Designing a minibinder against ribosomal protein bS20

The target is bS20, a bacterial protein of the small ribosomal subunit, where it binds ribosomal RNA. The site of interest is made of helical surfaces and a nearby loop, and the binder is a helical miniprotein of 64 residues.

Target sequence: MATHKSAEKRSRQIEKRRIRNVSIRSKVKTYIKSVLTAIEAKDKEGAQSALQQAIPVIAKAGAKGVYHQKTASRHISRLTRKVNAQVAE

Starting binder sequence: MEKKEIAEIRLEALRAAYERVKDRKSKEINDYMEKALLDIADMIDVGMYDDALKFIKEAAEKLQ

Predicted complex (target, then binder):
């Protein structure tokens, strides 16, 4: 009885967090796509600017628990490497 | 079969595996898995397939 109610409460809290996190995830994906789009367009300055804007958004999403902590760091590292490879060319 | 399709198939397999065992796992593992499944899907959506595949393997190891 109490264990069942606790599981239901946890389920509702997870669902509320999931709904909030959908909005945050959509924002993060928009910033990531902006970086990738600038890379595809060979816009070195645009890619660097987009990356600098994306990093705090991704890091904040990680801090809010939207992502597992490794995922946020992975997004930032992967994007940074792509931008740095473009600039070095 | 492309990396996107492979990642999607592996994500669905991970989801099914989690559903089979989640009643037997701790709250900590279940909280981790709920976020991991969403994170992997987002990686696939933006084209980060190699990162998604690696995370799937890590998450699957957590279920053991």
């Amino acid at each position: 009885m109490a264990t069942h109610k606790s599981a239901e409460k946890r389920s509702r809290q997870i669902e509320k967090r999931r709904i909030r996190n959908v909005s945050i995830r959509s924002k993060v994906k928009t910033y990531i796509k902006s970086v990738l789009t600038a890379i595809e367009a060979k816009d070195k300055e645009g890619a660097q600017s987009a990356l600098q804007q994306a990093i705090p958004v991704i890091a904040k999403a990680g801090a809010k628990g939207v992502y597992h902590q490794k995922t946020a760091s992975r997004h930032i590292s992967r994007l940074t490497r792509k931008v740095n490879a473009q600039v070095a060319e | 079969m492309e990396k996107k399709e492979i990642a999607e198939i592996r994500l669905e397999a991970l989801r099914a595996a989690y559903e089979r065992v989640k009643d037997r796992k701790s709250k900590e593992i279940n909280d981790y898995m709920e976020k991991a499944l969403l994170d992997i899907a987002d990686m696939i959506d933006v084209g980060m397939y190699d990162d998604a595949l690696k995370f799937i393997k890590e998450a699957a190891e957590k279920l053991q």

On the target, one helical stretch contributes Arg25, Lys29, Ile32, Lys33 and Leu36. The loop supplies Gly65, Val66, Tyr67 and His68, and the helix after it adds Thr71, Arg74, His75, Arg78 and Lys82.

Each step makes one mutation in the baseline, meaning the best design so far, and compares the result with it. Every structure and every change in binding here is predicted, not measured. The first baseline is the starting design, which cannot be placed reliably on the target, so its contacts are unknown.

Step 1. Changing Leu38 to Asp, in the binder's second helix, produces essentially unaltered predicted binding. A branched hydrophobic side chain gives way to a short, negatively charged one. Neither version has a dependable position on the target, so contacts cannot tell us why so large a chemical change matters so little. The baseline keeps Leu38.

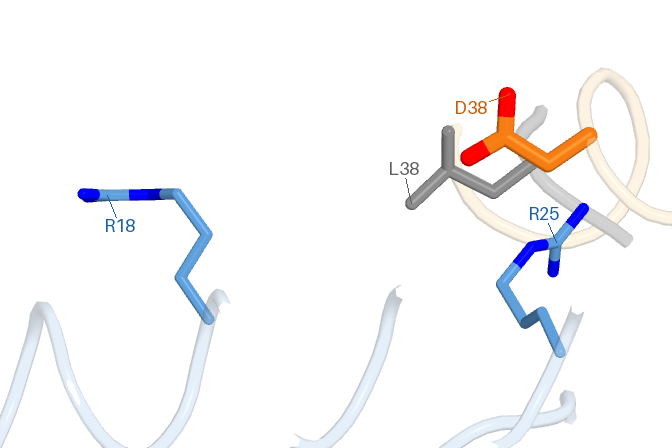
Leu38 to Asp, with the old side chain in gray, the new one in orange, and target residues Arg18 and Arg25 in blue. The close-ups each come from a single predicted structure, whose polar contacts are dashed; the description keeps to bonds found in a majority of the models.

Step 2. With Asp51 to Trp, in its third helix, the binder is predicted to hold the target less tightly. The mutation removes a negative charge and installs the bulkiest aromatic side chain. Either could be the cost, and with the docking uncertain before and after, we cannot separate them. Asp51 stays.

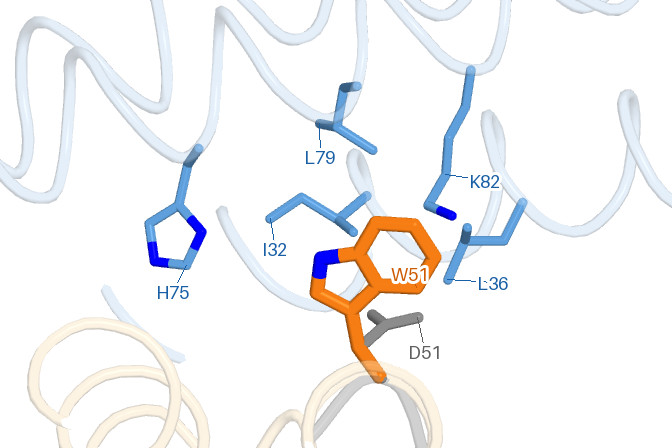
Asp51 to Trp, with the old binder laid onto the new pose and target residues Ile32, Leu36, His75, Leu79 and Lys82 drawn.

Step 3. Computed affinity following Tyr32 to Ser, in the binder's second helix, turns out lower. Serine keeps a hydroxyl group but gives up the aromatic ring, and it is a fairly poor helix former. Lost packing surface is a plausible cause, although there is no trustworthy interface in which to check it. The mutation is dropped.

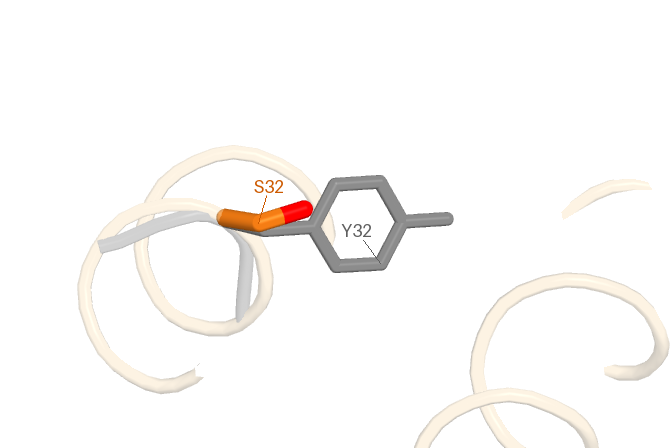
Tyr32 to Ser, with the old binder overlaid on the new pose and no target residue near enough to draw.

Step 4. With Leu38 to Phe in place, the modelled binder engages the target worse than the baseline does. This second-helix position remains hydrophobic, but a rigid ring replaces a smaller branched chain. Since aspartate is tolerated here, size or shape seems a likelier problem than polarity. The complex remains ill defined, and leucine is retained.

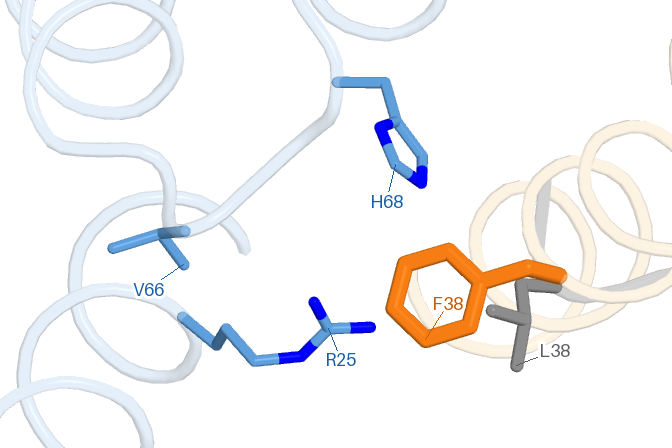
Leu38 to Phe beside target residues Arg25, Val66 and His68, with the old binder superposed on the new pose.

Step 5. Lys35 to Gln, in the binder's second helix, is evaluated for its effect on binding, and the prediction is neutral. The lysine has no assignable partners in the baseline, whereas the uncharged glutamine rests against Tyr67 and His68 of the target loop. Note that being able to describe a contact does not make a design better. The baseline is unchanged.

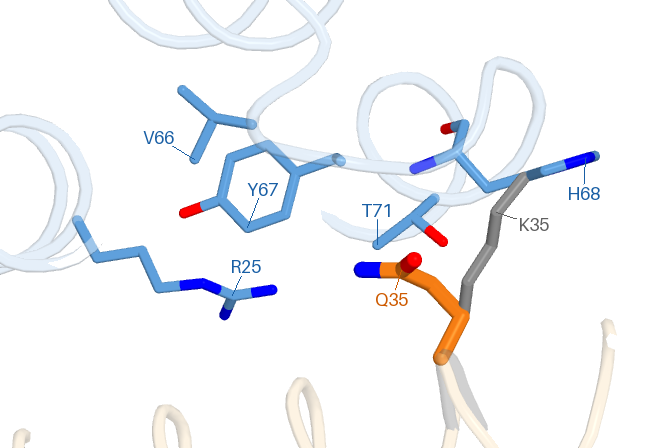
Lys35 to Gln with target residues Arg25, Val66, Tyr67, His68 and Thr71, the old binder laid onto the new pose.

Step 6. What Asp42 to Tyr produces is weaker predicted binding. A small carboxylate on the binder's second helix becomes a large, neutral aromatic group. The target is rich in lysine and arginine, so giving up negative charge may reduce attraction, but neither design docks clearly enough to show a particular lost interaction. Asp42 is kept.

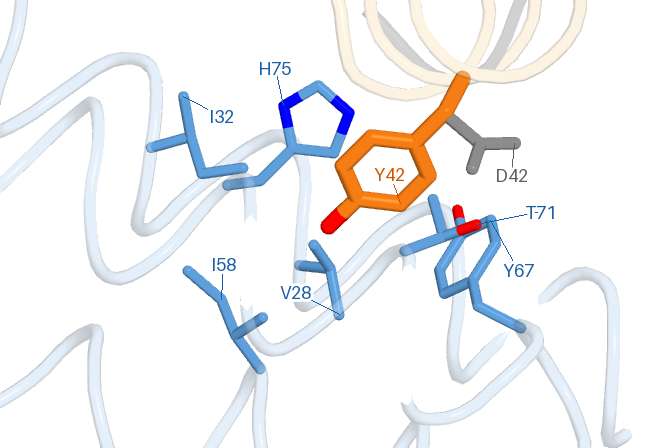
Asp42 to Tyr, overlaid in the new pose, among target residues including Ile32, Tyr67, Thr71 and His75.

Step 7. With Asp51 to Tyr, the binder appears in the prediction to bind less tightly. Tyrosine is smaller and more polar than tryptophan, yet it too is a setback at this third-helix position. Both mutations remove an acid and add a ring, which suggests a shared cause, though no reliable contacts confirm one. The aspartate remains.

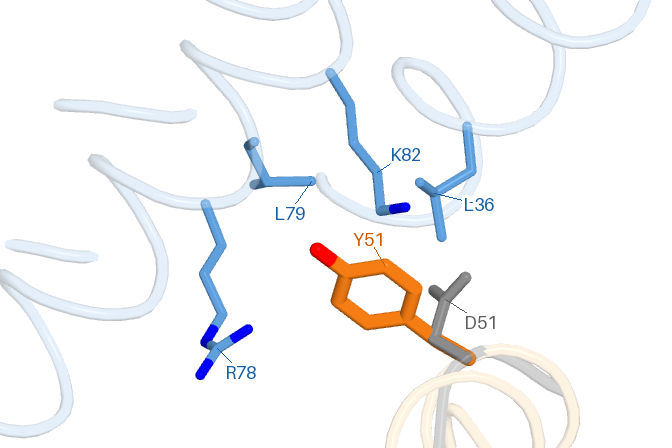
Asp51 to Tyr near target residues Leu36, Arg78, Leu79 and Lys82, with the old binder fitted onto the new pose.

Step 8. Predicted affinity after Phe55 to Lys, in the binder's third helix, comes out lower. An aromatic side chain is exchanged for a flexible, positively charged one. The binder's placement is still unresolved, so we can only infer that added positive charge suits a basic target poorly, or that lysine offers nothing in return for the ring. The mutation is set aside.

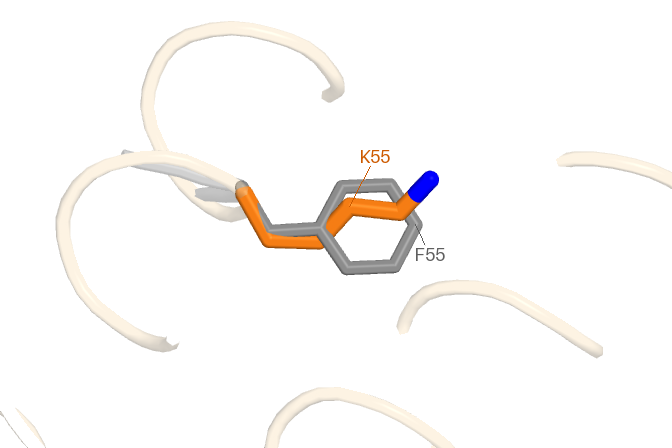
Phe55 to Lys, with the old binder superposed on the new pose and no target residue within drawing distance.

Step 9. With Asp39 to Asn in the binder's second helix, the target is expected to be engaged worse than by the baseline. Asparagine has nearly the size and shape of aspartate but carries a neutral amide. That points toward charge or hydrogen-bonding pattern as the cause, an argument from chemistry alone because the binding geometry is unsettled. Asp39 stays.

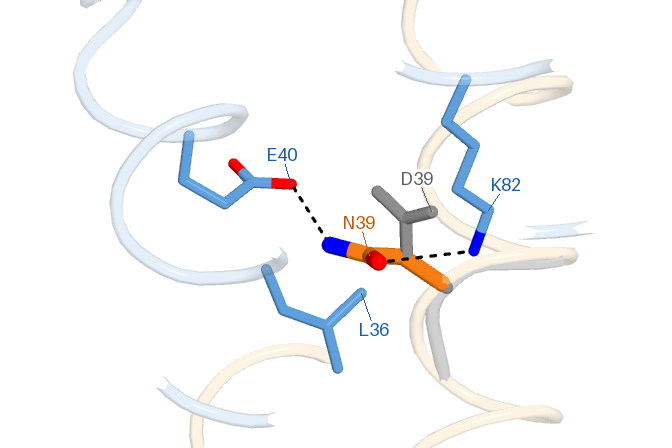
Asp39 to Asn, overlaid in the new pose, with target residues Leu36, Glu40 and Lys82.

Step 10. For Asp39 to Leu, the computed verdict on binding is unfavorable. Leucine generally suits a helix better than aspartate does, but its side chain has no charge and makes no hydrogen bonds. No dependable contacts explain the result. Still, both a polar and a hydrophobic replacement now fall short, suggesting that the binder benefits from the carboxylate, which it keeps.

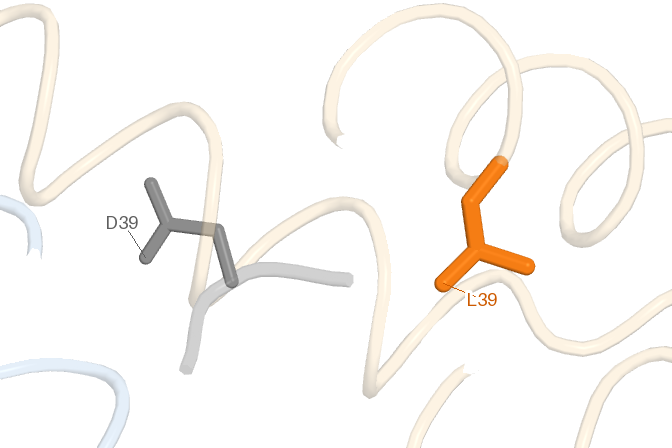
Asp39 to Leu, with the old binder laid onto the new pose and no target residue close enough to show.

Step 11. Changing Lys35 to Arg leaves predicted binding about where it was. While the baseline's lysine cannot be placed, the arginine donates a hydrogen bond to the backbone of target Gly65 and lies against His68. Lysine, glutamine and arginine all perform similarly, so this binder position seems to accept long polar side chains with or without charge. Lys35 is carried forward.

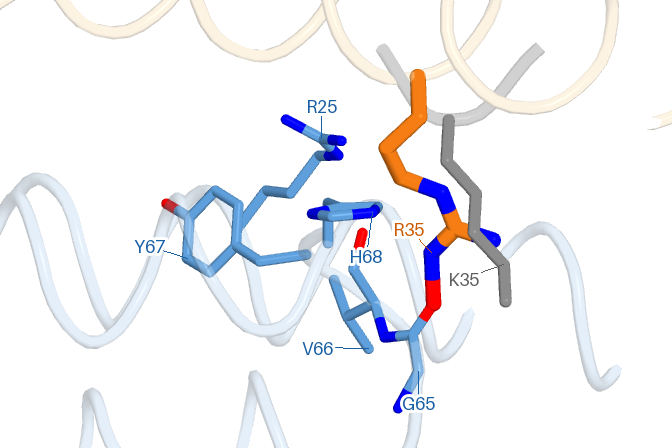
Lys35 to Arg with target residues Arg25, Gly65, Val66, Tyr67 and His68.

Step 12. With Asp31 to Val, in its second helix, the binder is modelled as binding less tightly. Valine removes a negative charge, and its branching close to the backbone is awkward in a helix. Either effect could contribute, but the complex is too uncertain to offer an explanation through contacts. The baseline retains Asp31.

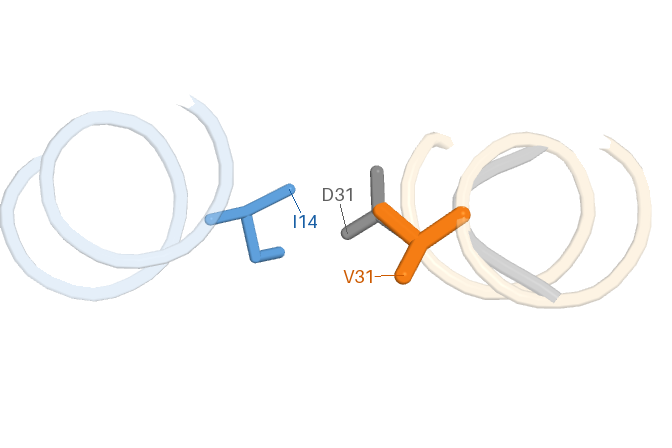
Asp31 to Val near target Ile14, with the old binder superposed on the new pose.

Step 13. Expected affinity following Asp42 to Asn turns out lower. Again neither design takes up a well-defined position, but comparison with step 6 is useful. Asparagine adds almost no bulk to the binder's second helix, so size cannot readily account for both losses. The missing charge is the common factor, and the mutation is discarded.

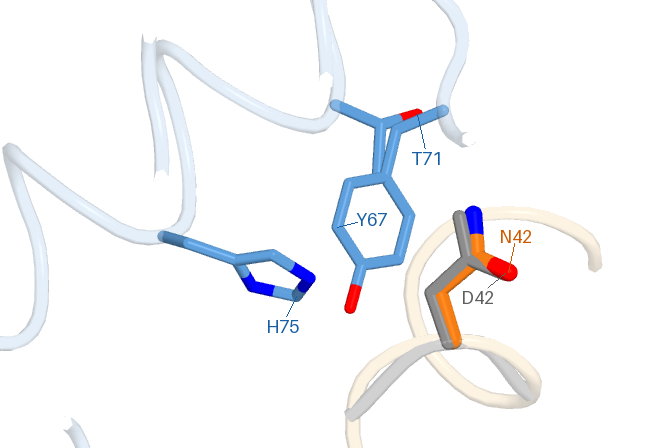
Asp42 to Asn, overlaid in the new pose, with target residues Tyr67, Thr71 and His75.

Step 14. With Tyr32 to Leu in place, predicted engagement of the target is poorer than the baseline's. Leucine is hydrophobic and a good helix former, so the helix weakness of serine would not explain both results at this binder position. A preference for the aromatic ring would, although no secure docking supports that inference here. Tyr32 is kept.

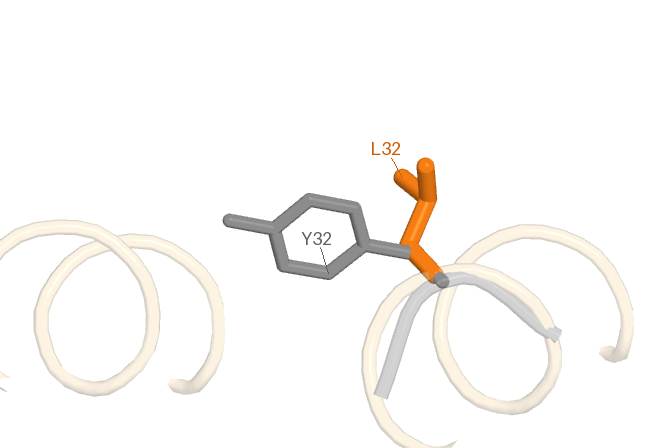
Tyr32 to Leu, with the old binder fitted onto the new pose and no target residue near enough to appear.

Step 15. Asp42 to Gln is assessed for its effect on binding, and the prediction is unfavorable. Glutamine reaches farther than asparagine and can still make hydrogen bonds, but its partners, if any, cannot be identified. An aromatic residue and both amides have now done worse than the binder's Asp42, most simply because all are neutral. The starting design remains the baseline.

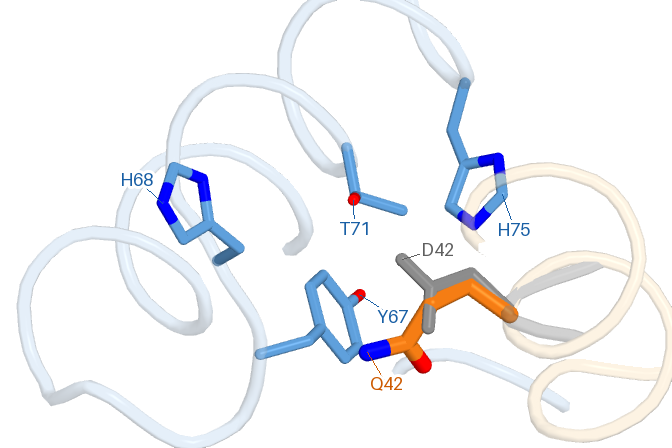
Asp42 to Gln beside target residues Tyr67, His68, Thr71 and His75, with the old binder laid onto the new pose.

Step 16. What Lys54 to Glu produces, in the binder's third helix, is much tighter predicted binding. Where the lysine version has no reliable placement, the glutamate forms salt bridges with target Arg74 and Arg78. These arginines lie about one helical turn apart and present a shared positive patch. A lysine facing them would be repelled, so reversing the charge probably removes a penalty and adds an attraction at once. This design becomes the baseline.

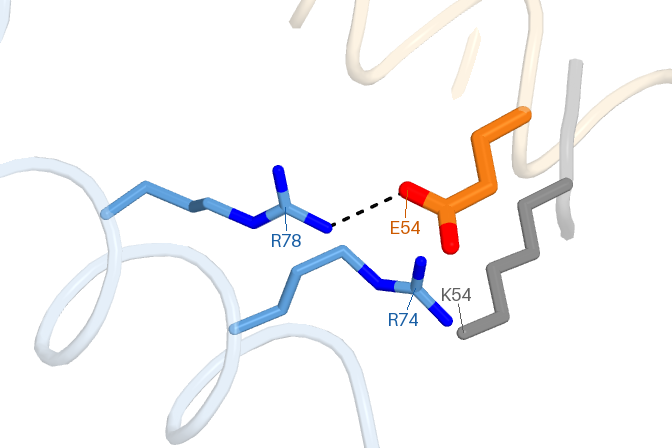
Lys54 to Glu with target residues Arg74 and Arg78.

Step 17. With Phe55 to Asp, next to Glu54 in the third helix, the binder is predicted to bind far more tightly than the new baseline. The phenylalanine leans on target His68, whereas the aspartate makes salt bridges with Arg74 and Arg78. Contacts also shift elsewhere. Binder Asp39 gives up its salt bridge to target Arg25, its packing against Tyr67 and its hydrogen bond to the His68 backbone, and instead hydrogen-bonds to His75. Binder Met48 gains contact with target Arg78. The likely lesson is that an acid complements the arginine patch, though the rearrangement may contribute too. This agrees with the loss from lysine in step 8, bearing in mind that the baseline differs. Asp55 is carried forward with Glu54.

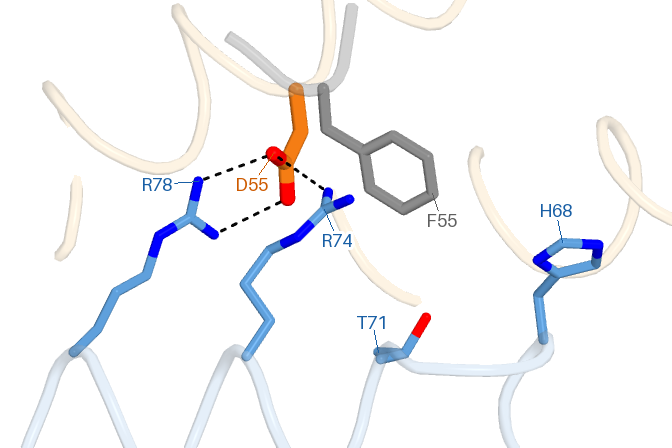
Phe55 to Asp with target residues His68, Thr71, Arg74 and Arg78.

Step 18. Computed affinity following Asp39 to Gln, in the binder's second helix, turns out lower. The aspartate hydrogen-bonds to target His75. The glutamine bonds to both Thr71 and His75 and nestles against them and Tyr67. In addition, binder Lys35 gains packing with target Gly65 and binder Asp42 gains a hydrogen bond to target Tyr67, while binder Met48 loses touch with target Arg78. The added contacts therefore do not account for the outcome. The Met48 loss may matter, but removal of negative charge is the explanation that also fits asparagine and leucine at position 39. The mutation is not adopted.

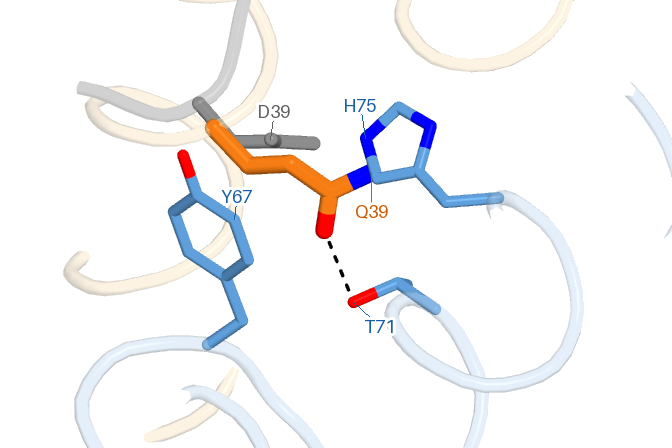
Asp39 to Gln with target residues Tyr67, Thr71 and His75.

The best design overall is the one from step 17, carrying Lys54 to Glu and Phe55 to Asp. Its predicted binding is far better than that of the starting design, and its interface is modelled with confidence.

Final binder sequence: MEKKEIAEIRLEALRAAYERVKDRKSKEINDYMEKALLDIADMIDVGMYDDALEDIKEAAEKLQ

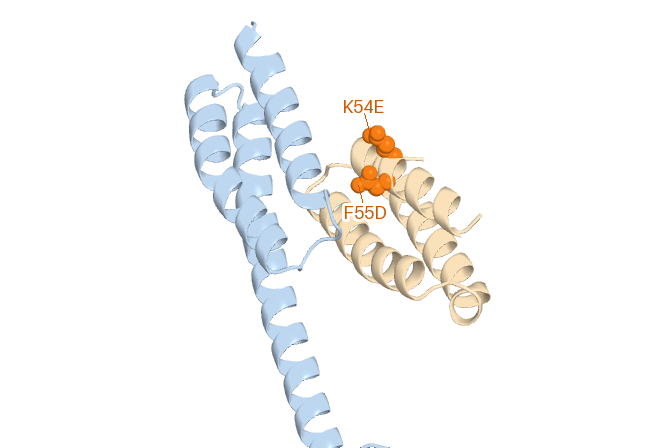
The whole final complex, with the target in pale blue, the binder in pale orange, and the mutated side chains Glu54 and Asp55 as orange spheres.

What the predictions favor above all is an acidic face on the binder's third helix, set against the target's basic side chains. In the final model, binder Asp51 forms salt bridges with target Arg78 and Lys82, Glu54 with target Arg78, Asp55 with target Arg74 and Arg78, and Glu58 with target Arg74. The evidence is strongest at positions 54 and 55, where introducing each acid gives a large predicted gain. Position 58 is never varied, so its role rests on the structure alone.

The binder's second helix extends the theme. Asp42 pairs with target Arg25 and Lys29, Asp39 hydrogen-bonds to target His75, and aspartate beats every replacement tried at both positions. Binder Asp45, which is untested, also pairs with target Lys29. At the target loop, the predictions favor keeping the binder's aromatic Tyr32 against target His68, and they accept lysine, arginine or glutamine at binder position 35, where the final lysine reaches target Gly65 and His68.

Nonpolar side chains fill in around these charges. Binder Val46 sits among target Lys29, Ile32, Lys33 and Leu36, binder Met43 meets target His75, and Met48, in a binder loop, lies against target Leu36 and Arg78, though none of these is tested by mutation. Binder Leu38 rests on target Arg25, and in the starting design this position tolerates aspartate but not phenylalanine.

The predictions argue against neutral replacements for the binder's acids at 31, 39, 42 and 51, against lysine at 54 or 55, and against removing the ring at 32. Most of these cautions come from designs with uncertain docking, so their structural causes remain inferences. Overall, the favored binder keeps its existing hydrophobic patch around Val46 and presents carboxylates to the target's arginines and lysines, even where a neutral side chain would touch more of the surface.